# Side-chain swaps in a minibinder for a Vibrio tRNA-modifying enzyme

A tryptophan sat on a helix of our target, followed closely by a run of arginines and a lysine: a broad aromatic ring beside a stretch of positive charge. The target was tRNA-uridine aminocarboxypropyltransferase from Vibrio, and the binder was a helical minibinder of 94 residues.

The target sequence was: MRVHAVHQLVEYRLSQATKPFSARGSKVERCPYCRIARTYCICAHQPDPTAGFAILLLYSDNEVLKPSNTGRLIADVCSEAYAYQWSRTEPDTNMLSLLQNPSYQPILVFPESYLFDSNDLVPDDKPTFIQDKIPLFIFLDASWREARRIYRKSEYLHHLPVISIQPEKISEYVMRKSDQEQHLATCEVAALVLQEFDMNEVSLKLQAWFEVFKESYMLSKTREKRDFSRPILTQYLSDSKVEK

The starting binder was: GDDDEYYFEIGMDILWAARRNDKEEVKRLLEIAKGRNEEILEKILKELEENKDDPKALKEKYKKLSKEEKVLLLELYIAYRQNPELFEEIFKER

This is the structural model for those sequences.
């Protein structure tokens, strides 16, 4: 199993806590990497990462510590993943340096916004790739409300190109989703963004991995209907073996 | 002090209530904002009501607003876009 920036940020955050987040809110012993109950850990099946794009995850509050966090899944499929805790007043200087790295083309992924002056999001045509630059997709991994607060407070994001998923594409995706959640998880937003940039193979990899994660996460919940035959994981492993 | 932070926070609450289709909560929050500064709230509601279907006109009005007025207009416009029918009912009741 490949260790990436999100795993490292979780480890750091847990080392700074006087009471482990998962131990206080749950009786389930969880894998320190995939955060699923150890009995149902999926780390042995982590997909091979895809090169050619990079991601930056900015985490609010304790989002990175939540077992349900899906930003971690994007890093599972991306070879160049960066993760930082967001600070309202003291942004990480390494994160700021990353945004200035000439090898990257930063692109902010953000929910629907409206066009007003330089301080507003401008959902224009999809940004085109700059030759010899790696797209760096930036996700504000937080609740919808907190993501908007991060953007407003983070002037260093305000000049970046923005991509938002068109409402009709969200509606099409919601109609086909395996669950009944109205809001897209961070990794679902990422999968749609990857499709917008013709990175369909990694988008499908991420979507398949998310389905495995959802099934395995639900097995950890004591009050949920659970299918211990794990048909999603079984199908995933069968498909992965063919692709080798 | 920092009136723009106040309007951002209450605007986010209004937006969330509008997404839940909670008309009574939106009305309650608007009354709280009115109590803070009636002149600002009434000005911004008027600008929104008059320009909500003409984004270019709304943007021109927005450019001339103070910092806190800009924040309130933006948040209320986003809330309107999330649930236009709820806001149309509120405008009619005013």
């Amino acid at each position: 199993m490949r260790v990436h920036a999100v795993h490292q940020l979780v480890e750091y955050r847990l080392s700074q806590a006087t009471k482990p987040f998962s131990a206080r809110g749950s009786k389930v012993e969880r894998c320190p990497y995939c955060r699923i109950a150890r009995t149902y850990c999926i780390c042995a099946h982590q997909p091979d990462p895809t090169a050619g794009f990079a991601i930056l995850l900015l985490y609010s509050d304790n989002e990175v510590l939540k077992p349900s966090n899906t930003g971690r899944l994007i890093a599972d499929v991306c070879s160049e993943a960066y993760a930082y805790q967001w600070s309202r007043t003291e942004p990480d200087t390494n994160m700021l340096s990353l945004l200035q790295n000439p090898s990257y083309q930063p692109i902010l992924v953000f929910p629907e916004s409206y066009l007003f002056d330089s301080n507003d999001l401008v959902p224009d045509d999809k940004p085109t790739f700059i030759q010899d630059k790696i797209p760096l997709f930036i996700f504000l991994d937080a609740s919808w409300r907190e993501a908007r607060r991060i953007y407003r407070k983070s002037e260093y994001l305000h000049h970046l190109p923005v991509i938002s998923i068109q409402p009709e594409k969200i509606s099409e995706y919601v109609m086909r989703k395996s669950d009944q959640e109205q809001h897209l998880a961070t990794c679902e937003v990422a999968a749609l963004v990857l499709q917008e940039f013709d990175m369909n193979e990694v988008s499908l990899k991420l979507q398949a991995w998310f389905e495995v994660f959802k099934e395995s996460y639900m097995l950890s919940k004591t009050r949920e209907k659970r299918d211990f035959s794990r048909p999603i994981l079984t199908q995933y492993l069968s498909d992965s073996k063919v692709e080798k | 002090g920092d009136d723009d932070e106040y309007y951002f926070e209450i605007g986010m609450d209004i937006l969330w209530a509008a997404r839940r289709n909670d008309k009574e909560e939106v009305k309650r929050l608007l009354e709280i904002a009115k109590g803070r500064n009636e002149e600002i709230l009434e000005k911004i509601l008027k600008e929104l009501e008059e320009n909500k279907d003409d984004p270019k006109a709304l943007k021109e009005k927005y450019k001339k607003l103070s910092k806190e007025e800009k924040v309130l207009l933006l948040e209320l416009y986003i809330a309107y876009r999330q649930n236009p029918e709820l806001f149309e009912e509120i405008f009619k009741e005013r």

Nothing here was measured; every structure and binding effect was a computational prediction. Each design was made from the best one so far, which I'll call the reference, and compared with it.

## F8I

On the matter of F8I, predicted binding suffered. The swap replaced an aromatic ring in the binder's first helix with a smaller, branched side chain. Neither this design nor the start could be placed reliably on the target, so contacts offered no explanation.

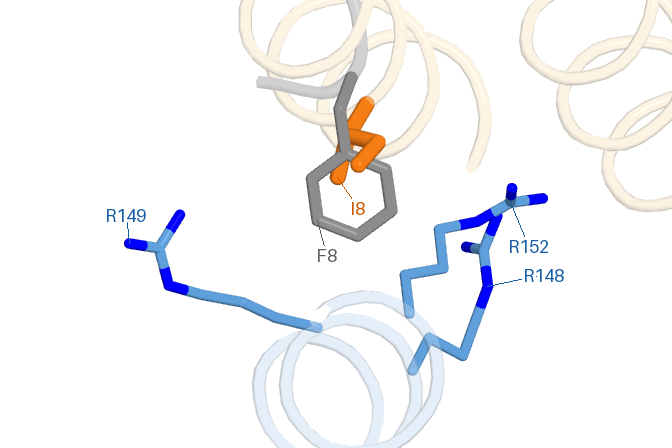
F8I is shown with target R148, R149 and R152, with the old side chain gray, the new one orange and target residues blue. These views use one predicted model apiece and draw its polar contacts as dashes; the discussion ignores those that don't recur across predictions.

## I78V

In comparison to the reference, the binder carrying I78V showed a gain in predicted affinity. The model now settled on a binding position, with V78, in the binder's fifth helix, against target Y114. Valine is one carbon smaller than isoleucine, so perhaps it fitted more easily beside that ring. This design became the reference.

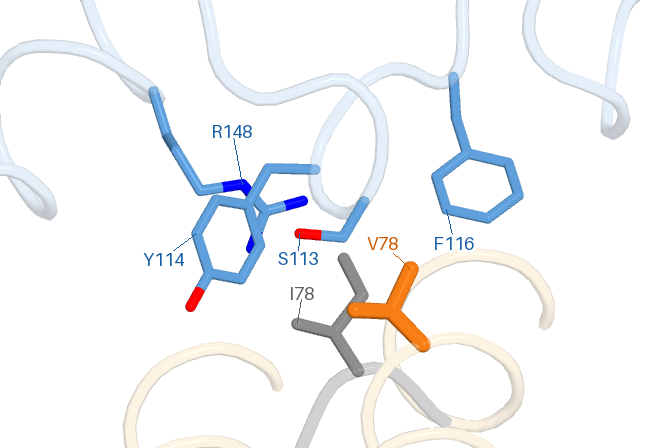
I78V is shown with target S113, Y114, F116 and R148.

## F8S/M12I

With F8S/M12I, affinity was expected to fall sharply. In the reference's first helix, F8 lay against target R148, R149 and R152, and M12 against target W144, R145 and R148. The variant had no dependable placement. Arginines offer flat tips and carbon stems for packing, which shorter side chains may have failed to cover, though I couldn't separate the two swaps.

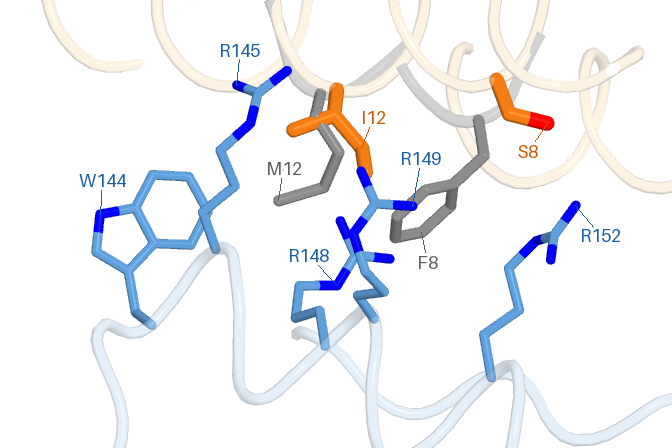
F8S/M12I is overlaid on the earlier pose, with target W144, R145, R148, R149 and R152.

## E75W

Taken alone, the E75W variant was predicted to bind far less tightly than the reference. E75, in the binder's fifth helix, had formed a salt bridge with target R148. Tryptophan removed the charge and added bulk, and the binding position became uncertain. Either change could have been responsible.

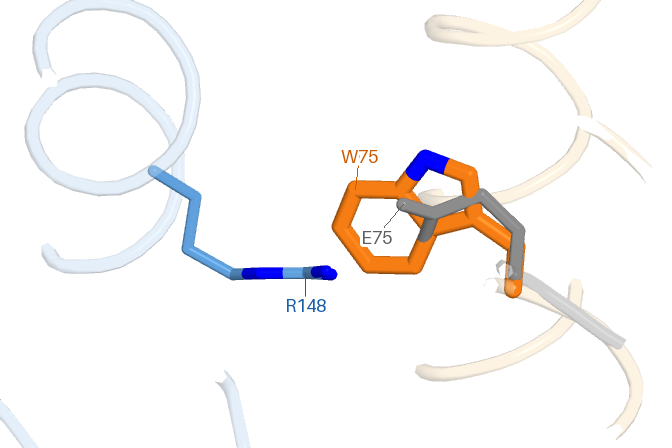
E75W is overlaid on the earlier pose, beside target R148.

## E75A

As for E75A, modelled binding suffered badly, and again the binder found no clear position. Alanine was too small to crowd anything, yet it also gave up the salt bridge to target R148. With both a large and a small neutral residue losing, I inferred that the negative charge mattered.

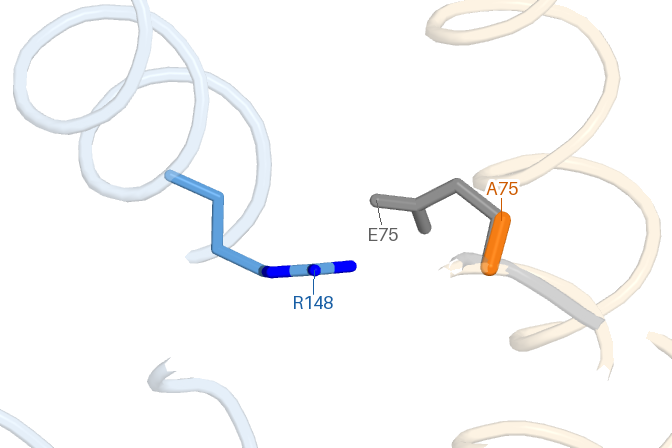
E75A is overlaid on the earlier pose, beside target R148.

## L15W/E75W

Compared with the reference, the binder carrying L15W/E75W showed a large loss of computed affinity. L15, in its first helix, had rested against target W144, while E75 had paired with target R148. The variant could not be placed with confidence. Because E75W had already been so costly alone, this told us little about L15W.

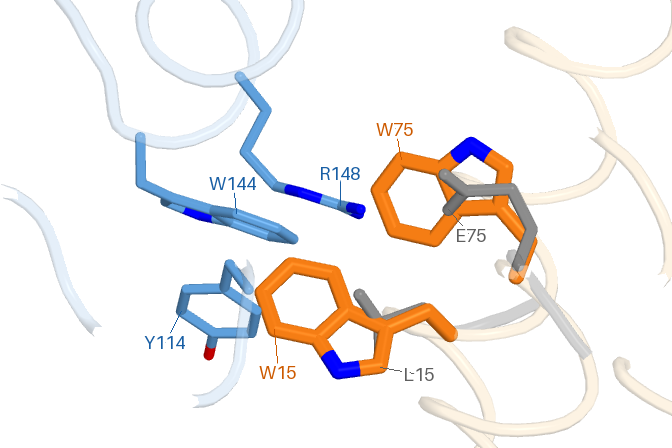
L15W/E75W is overlaid on the earlier pose, with target Y114, W144 and R148.

## F8Y/E9D

With F8Y/E9D, affinity was expected to decrease. In the binder's first helix, F8 had covered target R148, R149 and R152. Its neighbor E9 had formed salt bridges with target R145 and R149, plus a backbone hydrogen bond with R145. Adding a hydroxyl to the ring and shortening the acid left the placement unresolved. Aromatic character and charge both survived, so exact geometry may have mattered at one position or both.

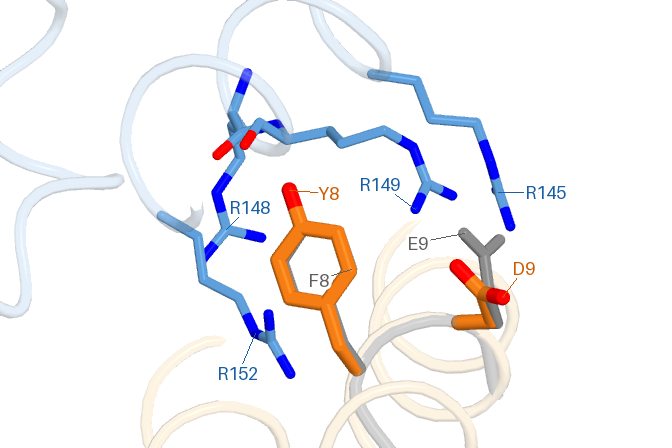
F8Y/E9D is overlaid on the earlier pose, with target R145, R148, R149 and R152.

## L58W

On its own, L58W was predicted to make the binder hold less tightly. L58, in the binder's fourth helix, had made a hydrophobic contact with target L121. With tryptophan there, no reliable arrangement emerged, possibly because the double ring was too bulky for a space that suited leucine.

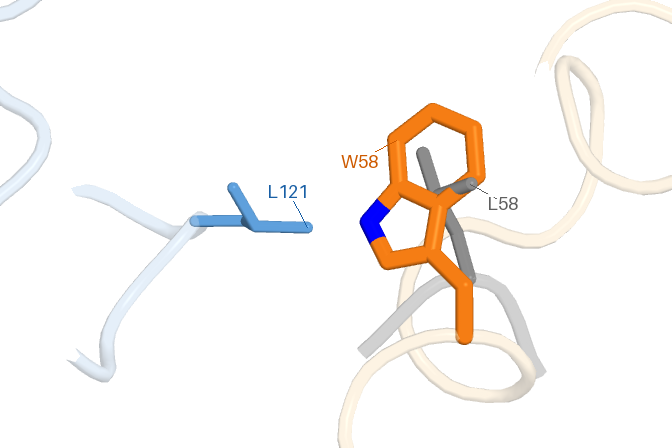
L58W is overlaid on the earlier pose, beside target L121.

## E9W/V78M

On the matter of E9W/V78M, predicted binding suffered heavily, and the placement became uncertain. The binder's first helix lost the acid that had paired with target R145 and R149, and its fifth gained a longer side chain where valine had met target Y114. Lost charge and crowding were both plausible causes, but neither was isolated.

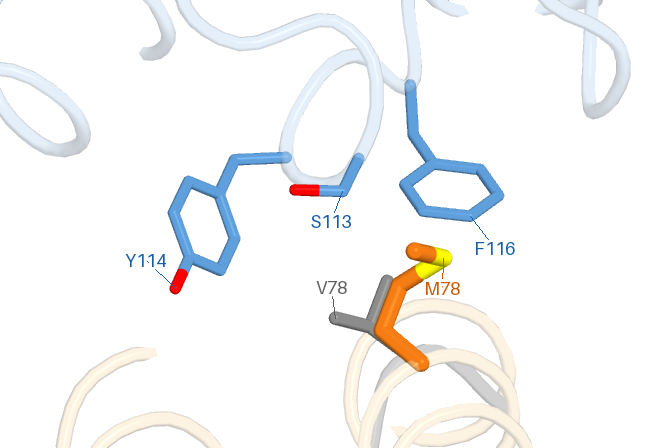
V78M is overlaid on the earlier pose, with target S113, Y114 and F116.

## L74Y

Relative to the reference, the binder carrying L74Y showed a loss of modelled affinity. L74, in its fifth helix, had nestled against target F116 and L121. The tyrosine version had no well-defined position, perhaps because a larger, rigid ring fitted poorly against that target loop.

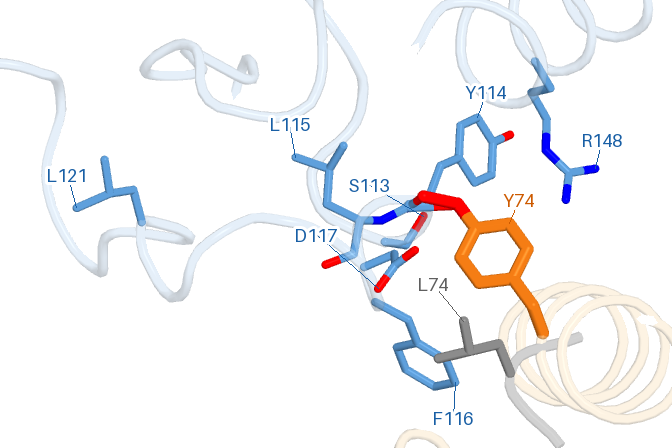
L74Y is shown with target S113, Y114, L115, F116, D117, L121 and R148.

## D4T/E9G

With D4T/E9G, affinity was expected to drop steeply. Binder D4 had made a backbone hydrogen bond with target R152, and E9 had engaged target R145 and R149. The model could no longer place the binder securely. The swaps stripped acids from a helix facing positive charge, and glycine may also have loosened that helix, but their shares of the loss remained unknown.

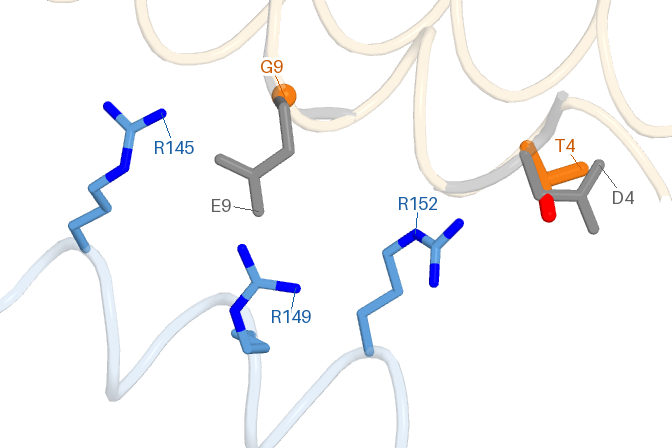
D4T/E9G is overlaid on the earlier pose, with target R145, R149 and R152.

## F8D

Taken alone, the F8D variant was predicted to bind much less tightly. You might have expected an acid to suit target R148, R149 and R152, but replacing the binder's ring left no trustworthy placement. Together with F8I, this suggested that position 8 needed a broad, flat surface against those arginines, and that opposite charge was no substitute.

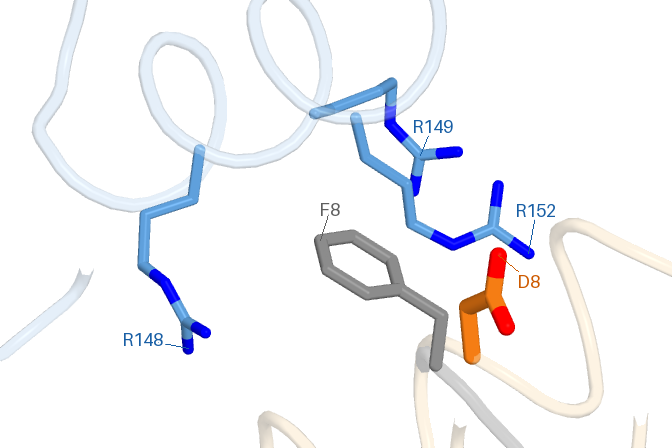
F8D is overlaid on the earlier pose, with target R148, R149 and R152.

## R19M

As for R19M, predicted binding improved greatly. R19, in the binder's first helix, had only grazed target Y114 and W144. Methionine made no consistent contact in this design, and binder E5 lost a salt bridge with target R149, so the contacts didn't explain the gain. Removing a positive charge near a positive surface may have helped. The reference now carried I78V and R19M.

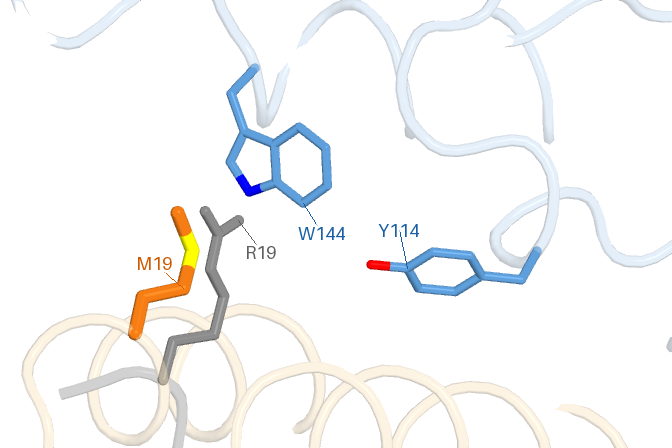
R19M is shown with target Y114 and W144.

## D13G/L15W

Against that reference, the binder carrying D13G/L15W showed a large loss of predicted affinity. In its first helix, D13 had formed a salt bridge with target R145, and L15 had leaned on target W144. Afterward, the binding position was unclear. A lost charge pair, a more flexible helix or an oversized ring could each have contributed.

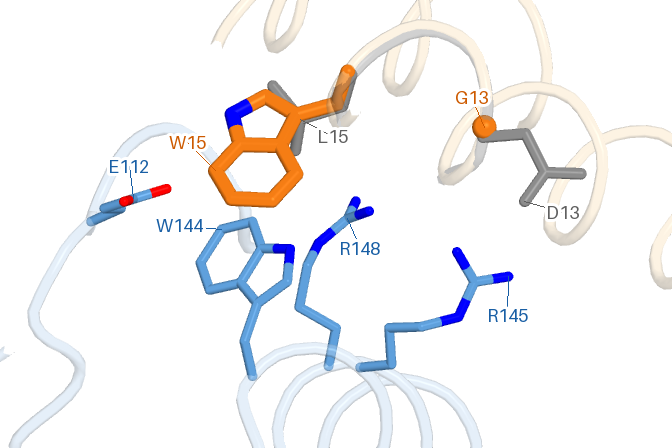
D13G/L15W is overlaid on the earlier pose, with target E112, W144, R145 and R148.

## P55F

With P55F, affinity was expected to decrease greatly. P55, in the binder's fourth helix, had no lasting contact with the target, whereas phenylalanine reached target L121. That added contact didn't explain the loss. Proline often suits the start of a helix, so the swap may have disturbed the binder's own shape.

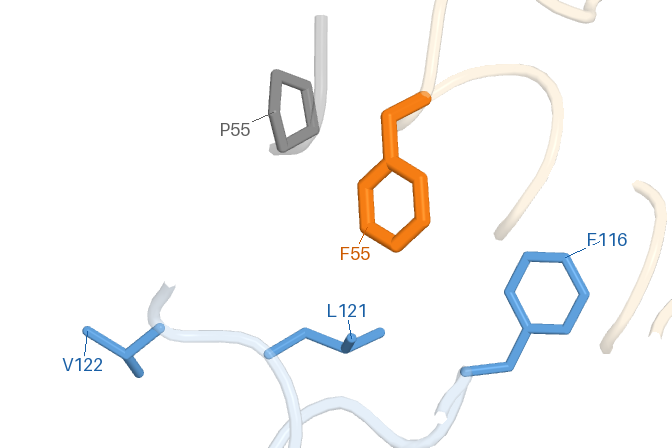
P55F is shown with target F116, L121 and V122.

## E5D/L74K

Taken as a pair, E5D/L74K was predicted to tighten binding, and both swaps were kept. In the binder's first helix, D5 retained the salt bridges that glutamate had made with target R152 and K153. In the fifth, K74 lay against target F116 as leucine had, presumably using its carbon stem. These unchanged partners didn't explain the gain, and neither swap could take sole credit.

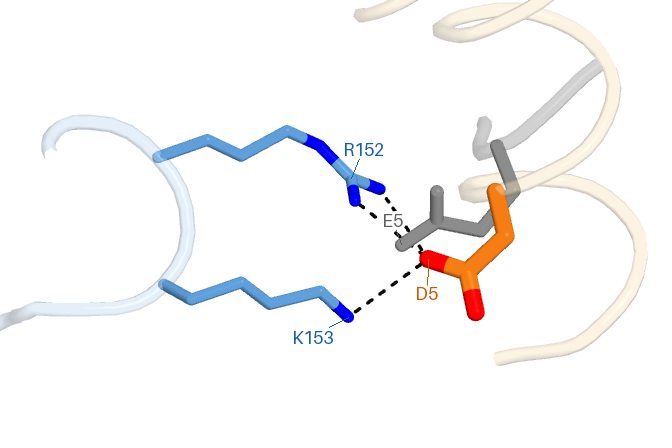
E5D is shown with target R152 and K153.

## The whole interface

The best design overall carried E5D/R19M/L74K/I78V. It had a confidently modelled interface and was predicted to bind far better than the start.

Its sequence was: GDDDDYYFEIGMDILWAAMRNDKEEVKRLLEIAKGRNEEILEKILKELEENKDDPKALKEKYKKLSKEEKVLLKELYVAYRQNPELFEEIFKER

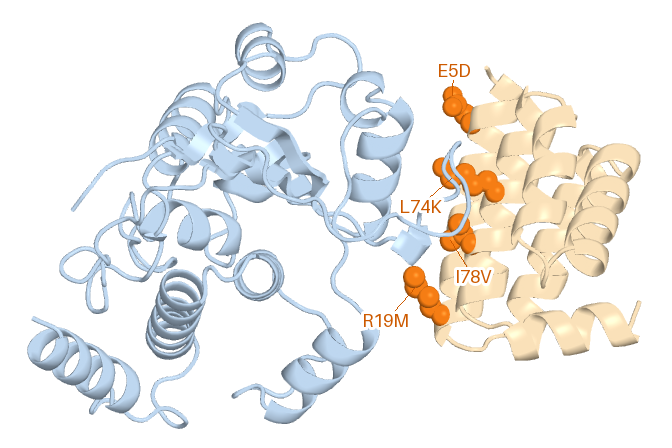
The final complex shows the target in pale blue and the binder in pale orange, with side chains that differ from the start as orange spheres.

So what did this target want? Along its positive helix, the predictions favored acids around a hydrophobic core. Binder D5 paired with target R152 and K153, E9 with R149, D13 with R145, and E75 with R148. Binder F8 and M12 covered the arginines, while M12, L15, W16 and, in this last model, M19 surrounded target W144. Single swaps gave the clearest support to phenylalanine at 8, glutamate at 75, and methionine over arginine at 19.

At the neighboring patch, the predictions favored a compact valine at binder position 78, against target Y114. Binder L58, Y62, K74 and Y77 gathered around target F116, with leucine preferred to tryptophan at 58, and leucine or lysine to tyrosine at 74. Binder K59 paired with target D120, and R81 hydrogen-bonded to the backbone of target L115, though neither was varied.

The predictions went against designs that removed the acids facing the arginines, gave up the phenylalanine at 8, or introduced bulky rings at binder positions 55, 58, 74 or 75.